A site built from several helices posed a mixed chemical problem: leucines, isoleucines and aromatic rings lay among histidines, charged side chains and exposed backbone. A binder had to cover the nonpolar surface while leaving the polar groups with either water or a suitable partner. The target was a helix-turn-helix domain-containing protein from Cyanophyceae, and the starting design was a four-helix minibinder of 83 residues.

Target sequence: MSEAQQHQQLLELHNQMFMSPQDFSYRWGLSYEELAKICAISKSTAYHWLGGQASRREAGLPYQRIMAVADFLFTNAEVINPLLEQWHNSQPPN

Starting design: SERERQAALVLAYFFSPEGQELLYKDAIEEGADDPDTPKTVEEAAKSFREHVMERLARLSGSIVSSSDEAEELAAAILELLAQ

Here is the predicted structure of the unmutated complex.
Amino acid sequence: MSEAQQHQQLLELHNQMFMSPQDFSYRWGLSYEELAKICAISKSTAYHWLGGQASRREAGLPYQRIMAVADFLFTNAEVINPLLEQWHNSQPPN
Amino acid sequence: SERERQAALVLAYFFSPEGQELLYKDAIEEGADDPDTPKTVEEAAKSFREHVMERLARLSGSIVSSSDEAEELAAAILELLAQ
Repeated sequence: MSEAQQHQQLLELHNQMFMSPQDFSYRWGLSYEELAKICAISKSTAYHWLGGQASRREAGLPYQRIMAVADFLFTNAEVINPLLEQWHNSQPPN
Repeated sequence: SERERQAALVLAYFFSPEGQELLYKDAIEEGADDPDTPKTVEEAAKSFREHVMERLARLSGSIVSSSDEAEELAAAILELLAQ
């Protein structure tokens, strides 16, 4: 598969991936502080994304995409681990 | 398998500078009204890489722990997949 075909495949995956903050944090047991760090947002914004019905704010689609990408990676951690070990073993000692 | 290939592509691309720009370009625009929110794609992407890699390490037992290592890893994976 060419580099251009791989890039196009990634864009198609990225553009179809969305996940709400509630689903993302629940599935992975994230605090609002951890959610804020992954999404690079303030703790206040993360708190309001996960807040009660009266105070809840909706996450925009760009942030839902970020969470969906993270969810995909976490879901596939077992597949990713051999690649990380292969890369690590190819590094110079120290 | 196709799932392994997709997982590798997602990791490698979205930890690269190009993928980080794709992820965060519109998000930075949306969050620009908060002074505590990063103002650049690079700041946001560094937070993503560090904290996503930290969680992946816990899930997989990986020893890759820095965003610089994650970028080097992403480049190496993309080169392997292009062969």

All structures and binding effects were computed estimates, which only experiments could confirm. Each mutant was made from the best design so far and compared with it, and its mutations were carried forward only where stated.

## Mutant 1

Val10→Phe + Leu59→Lys + Ile63→Pro left predicted binding about the same. In helix 1, the new ring reached target Leu13 and Met17 but gave up Leu73. Lys59 in helix 3 lost the contacts with target Phe74 and Ala77, and Pro63 in the following loop lost target His88. Gains and losses may have cancelled.

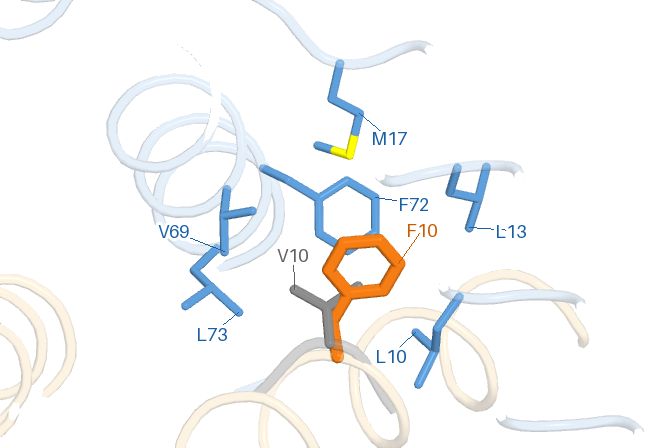
Val10→Phe, with the old side chain in gray, the new one in orange, and target residues including Leu13, Met17 and Leu73 in blue. Only one of the repeated predictions is pictured each time, with dashes for its possible hydrogen bonds; the text counts only contacts that most of the models share.

## Mutant 2

Arg5→Tyr + Ala7→Leu + Leu22→Met came out level in the prediction. In helix 1, Tyr5 hydrogen-bonded to target Gln6, and Leu7 reached beyond target Asn76 to Phe72, Val79 and Ile80. In helix 2, Met22 kept target Leu11 but lost His14, which, with losses elsewhere, perhaps offset those additions.

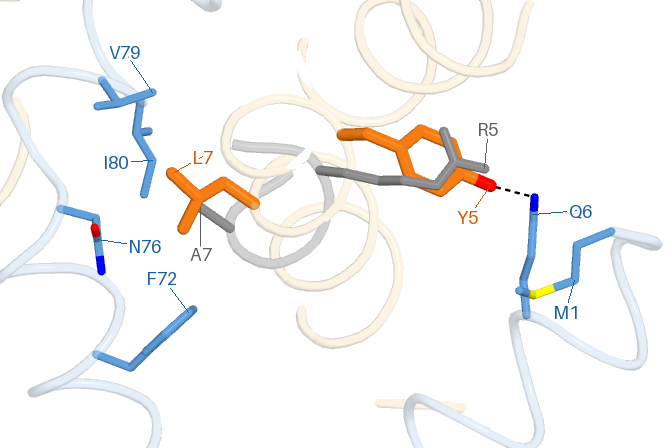
Ala7→Leu and Arg5→Tyr beside target Gln6, Phe72, Asn76, Val79 and Ile80.

## Mutant 3

With Leu23→Ile + Arg55→Ile + Ile63→Tyr, the modelled interaction hardly changed. Ile55 in helix 3 exchanged arginine's salt bridge to target Glu34 and hydrogen bond to the Trp28 backbone for a nonpolar contact with Ile38. Ile23 kept target Ile66 but lost His14 and Val69, while Tyr63 stayed against target His88. The arginine's polar bonds seemed replaceable, at least in this combination.

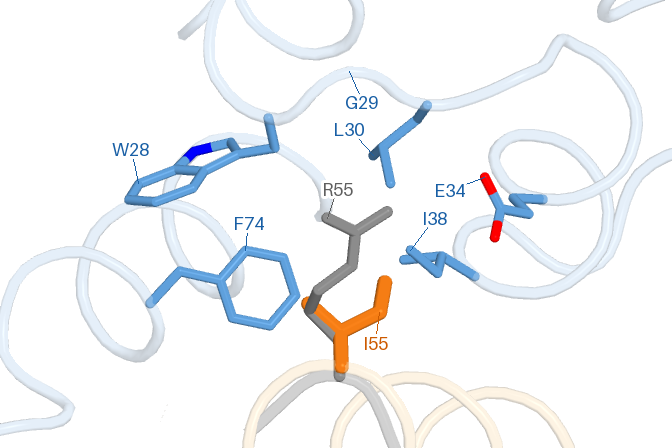
Arg55→Ile among target Trp28, Glu34, Ile38 and Phe74.

## Mutant 4

Val10→Phe + Pro38→Gly + Val64→Leu was predicted to bind about as tightly as the starting design. Phe10 again traded target Leu73 for Leu13 and Met17. In the binder's loops, Gly38 let go of target Ala40, and position 64 shifted from target Trp87 to Leu84. Neither combination containing Phe10 showed a net benefit.

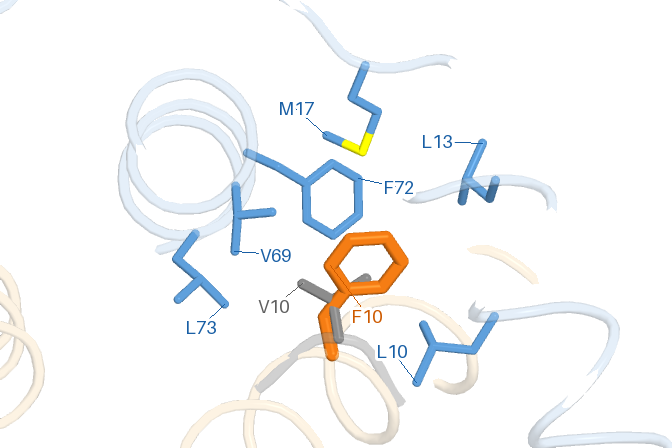
Val10→Phe near target Leu10, Leu13, Met17, Phe72 and Leu73.

## Mutant 5

Phe14→Tyr, in helix 1, was predicted to bind more tightly and became the best design so far. The ring stayed against target His14 and Val69, lost Leu10, and gained a hydrogen bond to His14. A hydroxyl can donate to or accept from an imidazole, so it probably supplied a polar partner that phenylalanine could not.

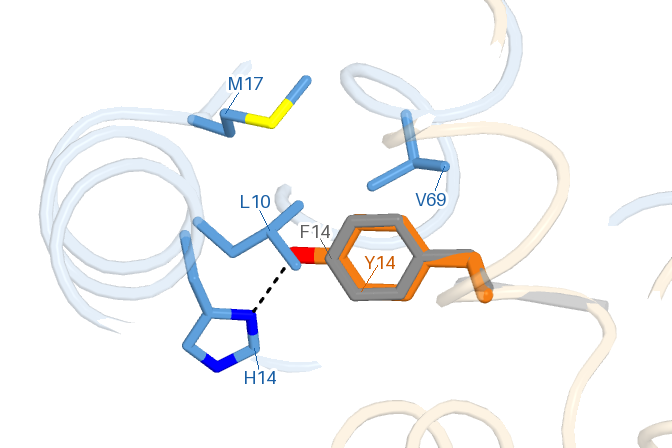
Phe14→Tyr with target Leu10, His14, Met17 and Val69.

## Mutant 6

His51→Phe, in helix 3, made no clear difference to predicted binding. Histidine had touched target Lys37 and Ile38, and phenylalanine added Leu30, Glu34 and Phe74. However, binder Ser47 lost its hydrogen bond to the target Lys37 backbone, and binder Phe48 left target Ile66. The wider coverage apparently came at its neighbours' expense.

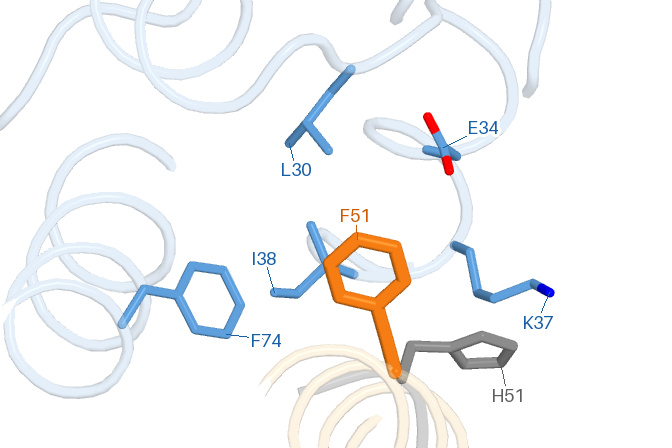
His51→Phe among target Leu30, Glu34, Lys37, Ile38 and Phe74.

## Mutant 7

With Leu11→Phe in helix 1, the modelled interaction got stronger, and the mutation was kept alongside Tyr14. Leucine had reached only target Leu73, whereas the ring also met Ile80 and Leu84. It probably filled hydrophobic space that the smaller side chain had left open.

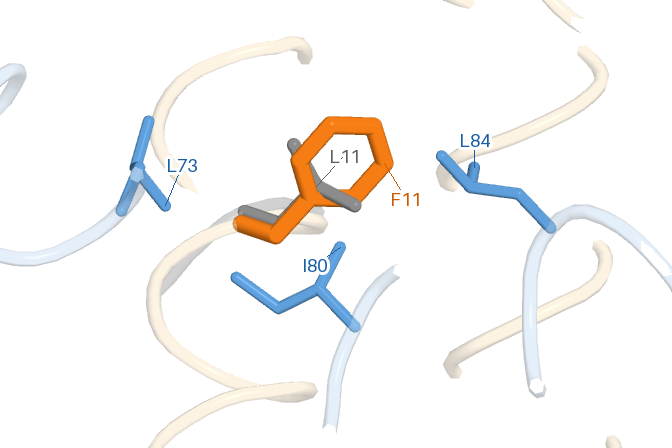
Leu11→Phe beside target Leu73, Ile80 and Leu84.

## Mutant 8

Ala44→Ser + Val64→Ser + Glu69→Gln came out neither ahead nor behind in the prediction. Position 44 in helix 3 still only grazed target Ala40. Ser64 lost valine's contacts with target Leu84 and His88, and Gln69 in helix 4 no longer met target Trp87, suggesting that these contacts contributed little in this design.

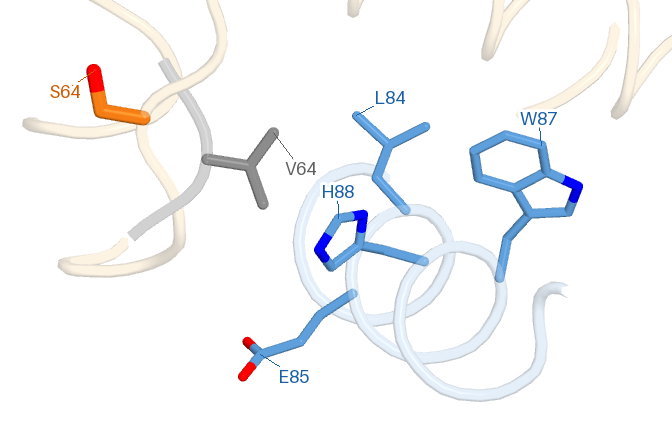
Val64→Ser near target Leu84, Glu85, Trp87 and His88.

## Mutant 9

Arg55→Pro was predicted to bind more weakly. Proline retained target Phe74 but lost the hydrogen bond to the Trp28 backbone. Isoleucine had lost that bond in mutant 3 without a net penalty, so the likelier cause was proline itself, which lacks an amide hydrogen and may have strained helix 3.

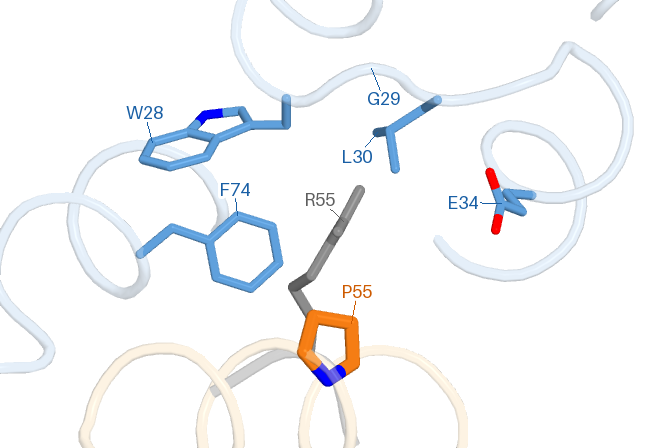
Arg55→Pro with target Trp28, Glu34 and Phe74.

## Mutant 10

Asp26→Asn, in helix 2, left the modelled interaction essentially unchanged. Both side chains rested against target Pro62, a contact that apparently did not require a negative charge.

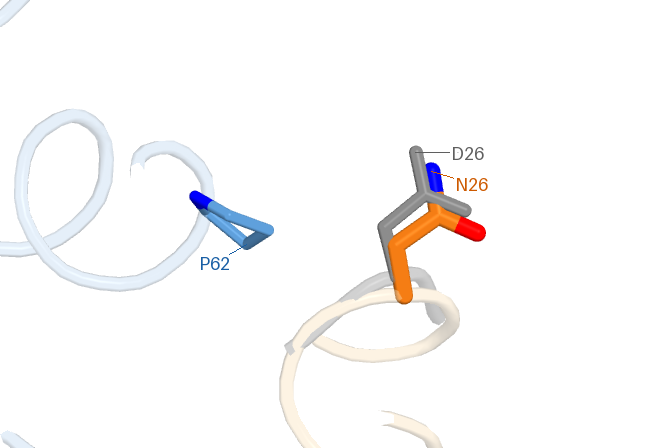
Asp26→Asn beside target Pro62.

## Mutant 11

Tyr24→Phe, in helix 2, came out far ahead in the prediction and was carried forward. The ring kept target Ile66 but lost its hydrogen bonds to the backbone of Ile38 and Cys39, along with its packing against Cys39 and Ala40. Farther away, binder Val64 met target Glu85 and binder Glu69 met target His88, while binder Phe11 left target Leu84.

These contacts did not readily explain so large a gain. One possibility was that the hydroxyl's bonds had not repaid the cost of removing it from water.

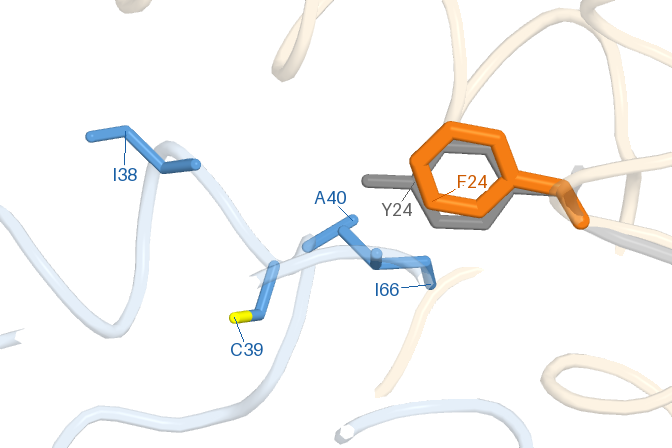
Tyr24→Phe among target Ile38, Cys39, Ala40 and Ile66.

## Mutant 12

After Leu73→Ala in helix 4, the modelled interaction got weaker. Leucine had spanned target Leu83, Leu84 and Trp87, but alanine reached only Trp87. A methyl group was probably too small to cover this hydrophobic patch.

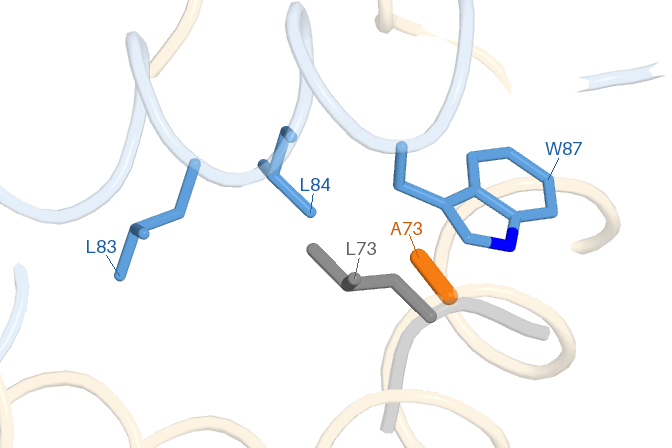
Leu73→Ala near target Leu83, Leu84 and Trp87.

## Mutant 13

Leu22→Phe, in helix 2, was predicted to bind much more weakly. The ring kept target His14 and added Leu11, so the contacts offered no explanation. Flexible methionine had been tolerated within mutant 2, which suggested that a rigid, bulky ring fitted poorly here.

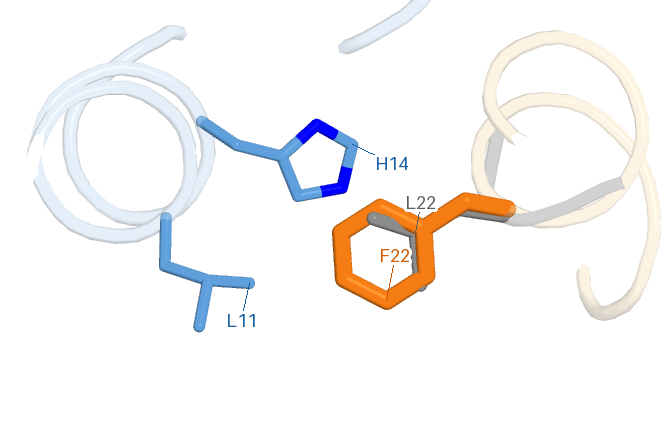
Leu22→Phe beside target Leu11 and His14.

## Mutant 14

Glu2→Tyr + Arg3→Tyr + Arg58→His came out behind in the prediction. At the start of helix 1, Tyr2 stayed at the fringe of target Met1 and Gln9, while Tyr3 lost arginine's hydrogen bond to target Asn76. His58 in helix 3 lost a glancing contact with target Glu34, and the bond from binder Glu69 to target His88 also disappeared. The polar losses may have mattered, but no single mutation could be blamed.

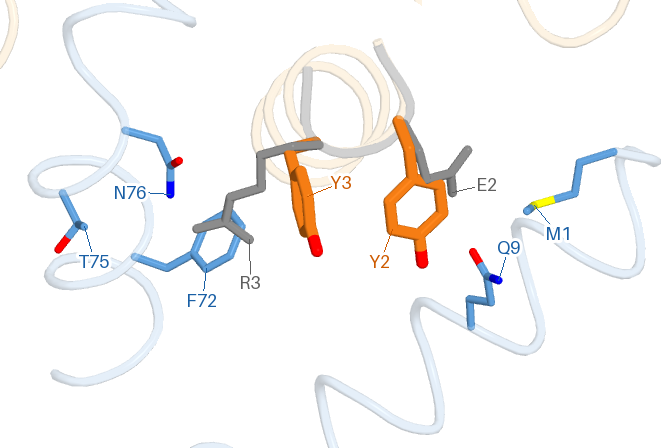
Arg3→Tyr and Glu2→Tyr with target Met1, Gln9 and Asn76.

## Mutant 15

Ala27→Phe, in helix 2, weakened the modelled interaction. The ring lay against target Tyr63 and reached Ala40, but the hydrogen bond from the binder's backbone to Tyr63 was lost. Alanine's small size had probably allowed the close approach that this bond needed.

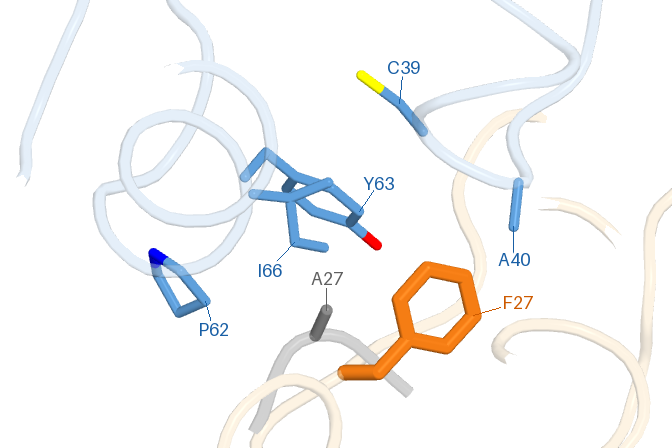
Ala27→Phe near target Ala40, Pro62, Tyr63 and Ile66.

## Mutant 16

Glu69→Gln, this time alone, came out far behind in the prediction. Glutamine still hydrogen-bonded to target His88, but its packing moved from His88 to Trp87. Nearby in helix 4, binder Leu73 lost target Leu83 and binder Ala76 lost target Trp87.

The same mutation had been tolerated within mutant 8, when Glu69 lay against target Trp87 instead. The carboxylate may have become valuable only once it engaged the histidine, although the accompanying mutations clouded that comparison.

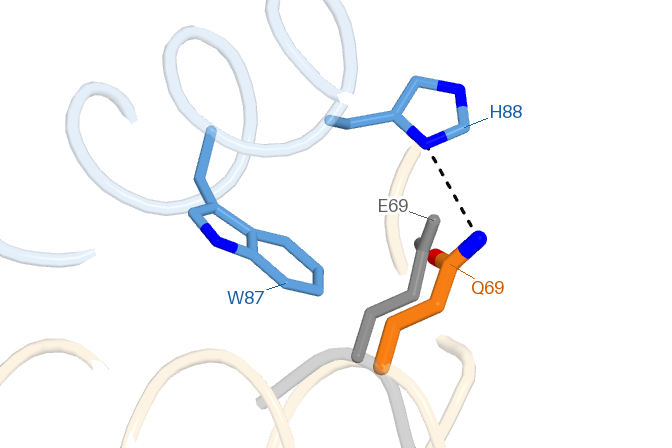
Glu69→Gln beside target Trp87 and His88.

## Mutant 17

With Leu9→Arg in helix 1, the modelled interaction got much weaker. Arginine stayed against target Gln6 and hydrogen-bonded to it, but lost Leu10. The new bond seemed poor compensation for replacing a hydrophobic contact with a strongly hydrated, charged group.

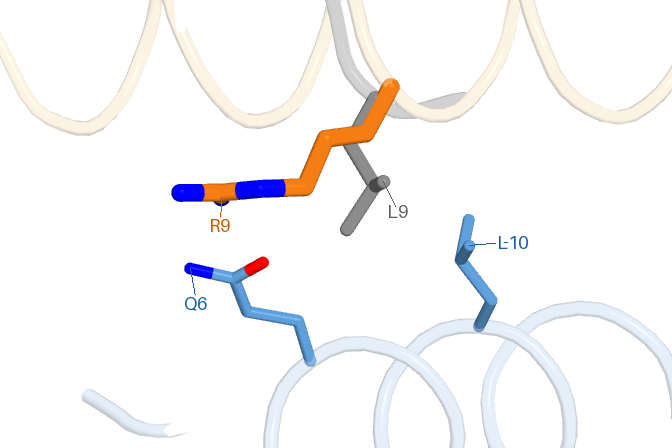
Leu9→Arg with target Gln6 and Leu10.

## Mutant 18

Phe11→Trp was predicted to bind far more weakly. The indole kept target Leu73 and Ile80 and added Leu84, while hydrogen bonds from binder Arg3 to target Asn76 and from binder Ser62 to target Glu85 disappeared. Since phenylalanine had outranked leucine here, the position appeared to have a size optimum that tryptophan exceeded.

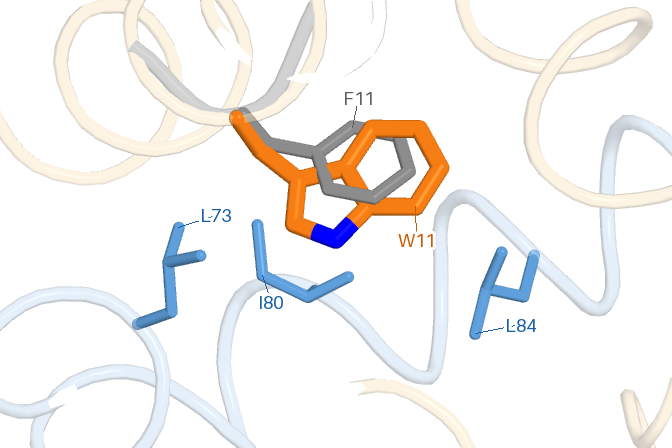
Phe11→Trp among target Leu73, Ile80 and Leu84.

## Mutant 19

Gln6→Leu + Tyr13→Phe + Met53→Val came out ahead in the prediction, and all three mutations were kept. In helix 1, Leu6 retained target Leu13 and added Phe72, while Phe13 stayed against target Leu10. Val53 in helix 3 lost methionine's contact with target Leu84. New hydrogen bonds linked binder Arg5 to target Gln6 and Gln9, and binder Glu72 to target Trp87. A more hydrophobic helix 1 face may have helped, but the individual contributions were not separated.

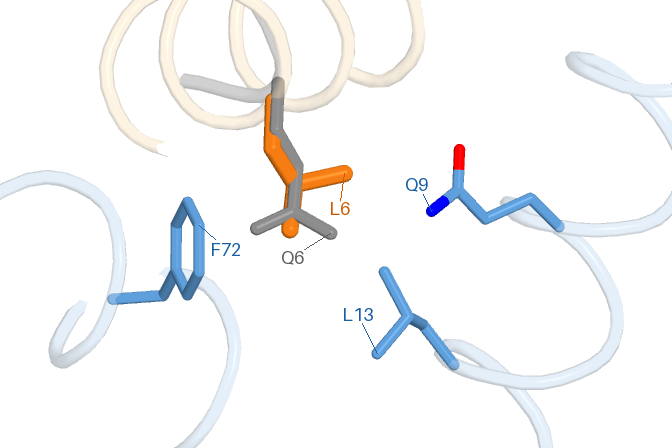
Gln6→Leu near target Gln9, Leu13 and Phe72.

## What the predictions favored

Mutant 19 was the best design overall and was predicted to bind far more tightly than the start. It carried Gln6→Leu + Leu11→Phe + Tyr13→Phe + Phe14→Tyr + Tyr24→Phe + Met53→Val.

Final design: SERERLAALVFAFYFSPEGQELLFKDAIEEGADDPDTPKTVEEAAKSFREHVVERLARLSGSIVSSSDEAEELAAAILELLAQ

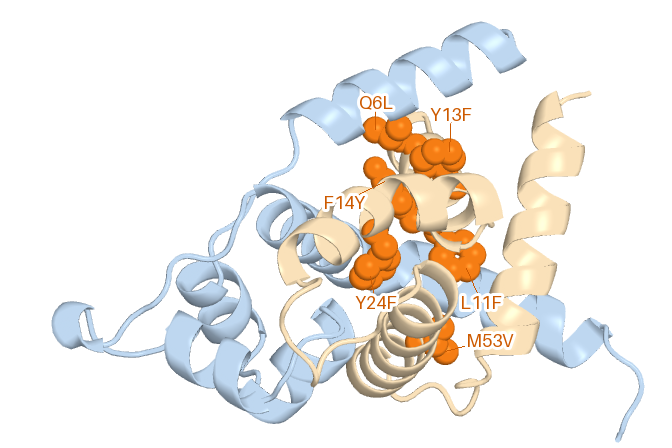
The final complex, with the target in pale blue, the binder in pale orange, and side chains that differ from the start as orange spheres.

The predictions favored hydrophobic side chains of well-matched size. These were binder Leu9 against target Leu10, binder Phe11 near target Ile80, binder Leu22 beside target His14, binder Phe24 on target Ile66, and binder Leu73 across target Leu83, Leu84 and Trp87. Polar groups were favored where they met the target's histidines, as binder Tyr14 did with His14 and binder Glu69 with His88. At binder position 27, a small alanine preserved the backbone bond to target Tyr63.

The binder features to avoid, according to these predictions, were a hydroxyl on the ring at position 24, tryptophan at 11, phenylalanine at 22 or 27, arginine at 9, proline at 55, a shortened side chain at 73, and loss of the charge at 69 once it faced target His88. Additional contacts alone did not ensure tighter predicted binding, which seemed to depend on each side chain suiting the space and polarity of its own patch.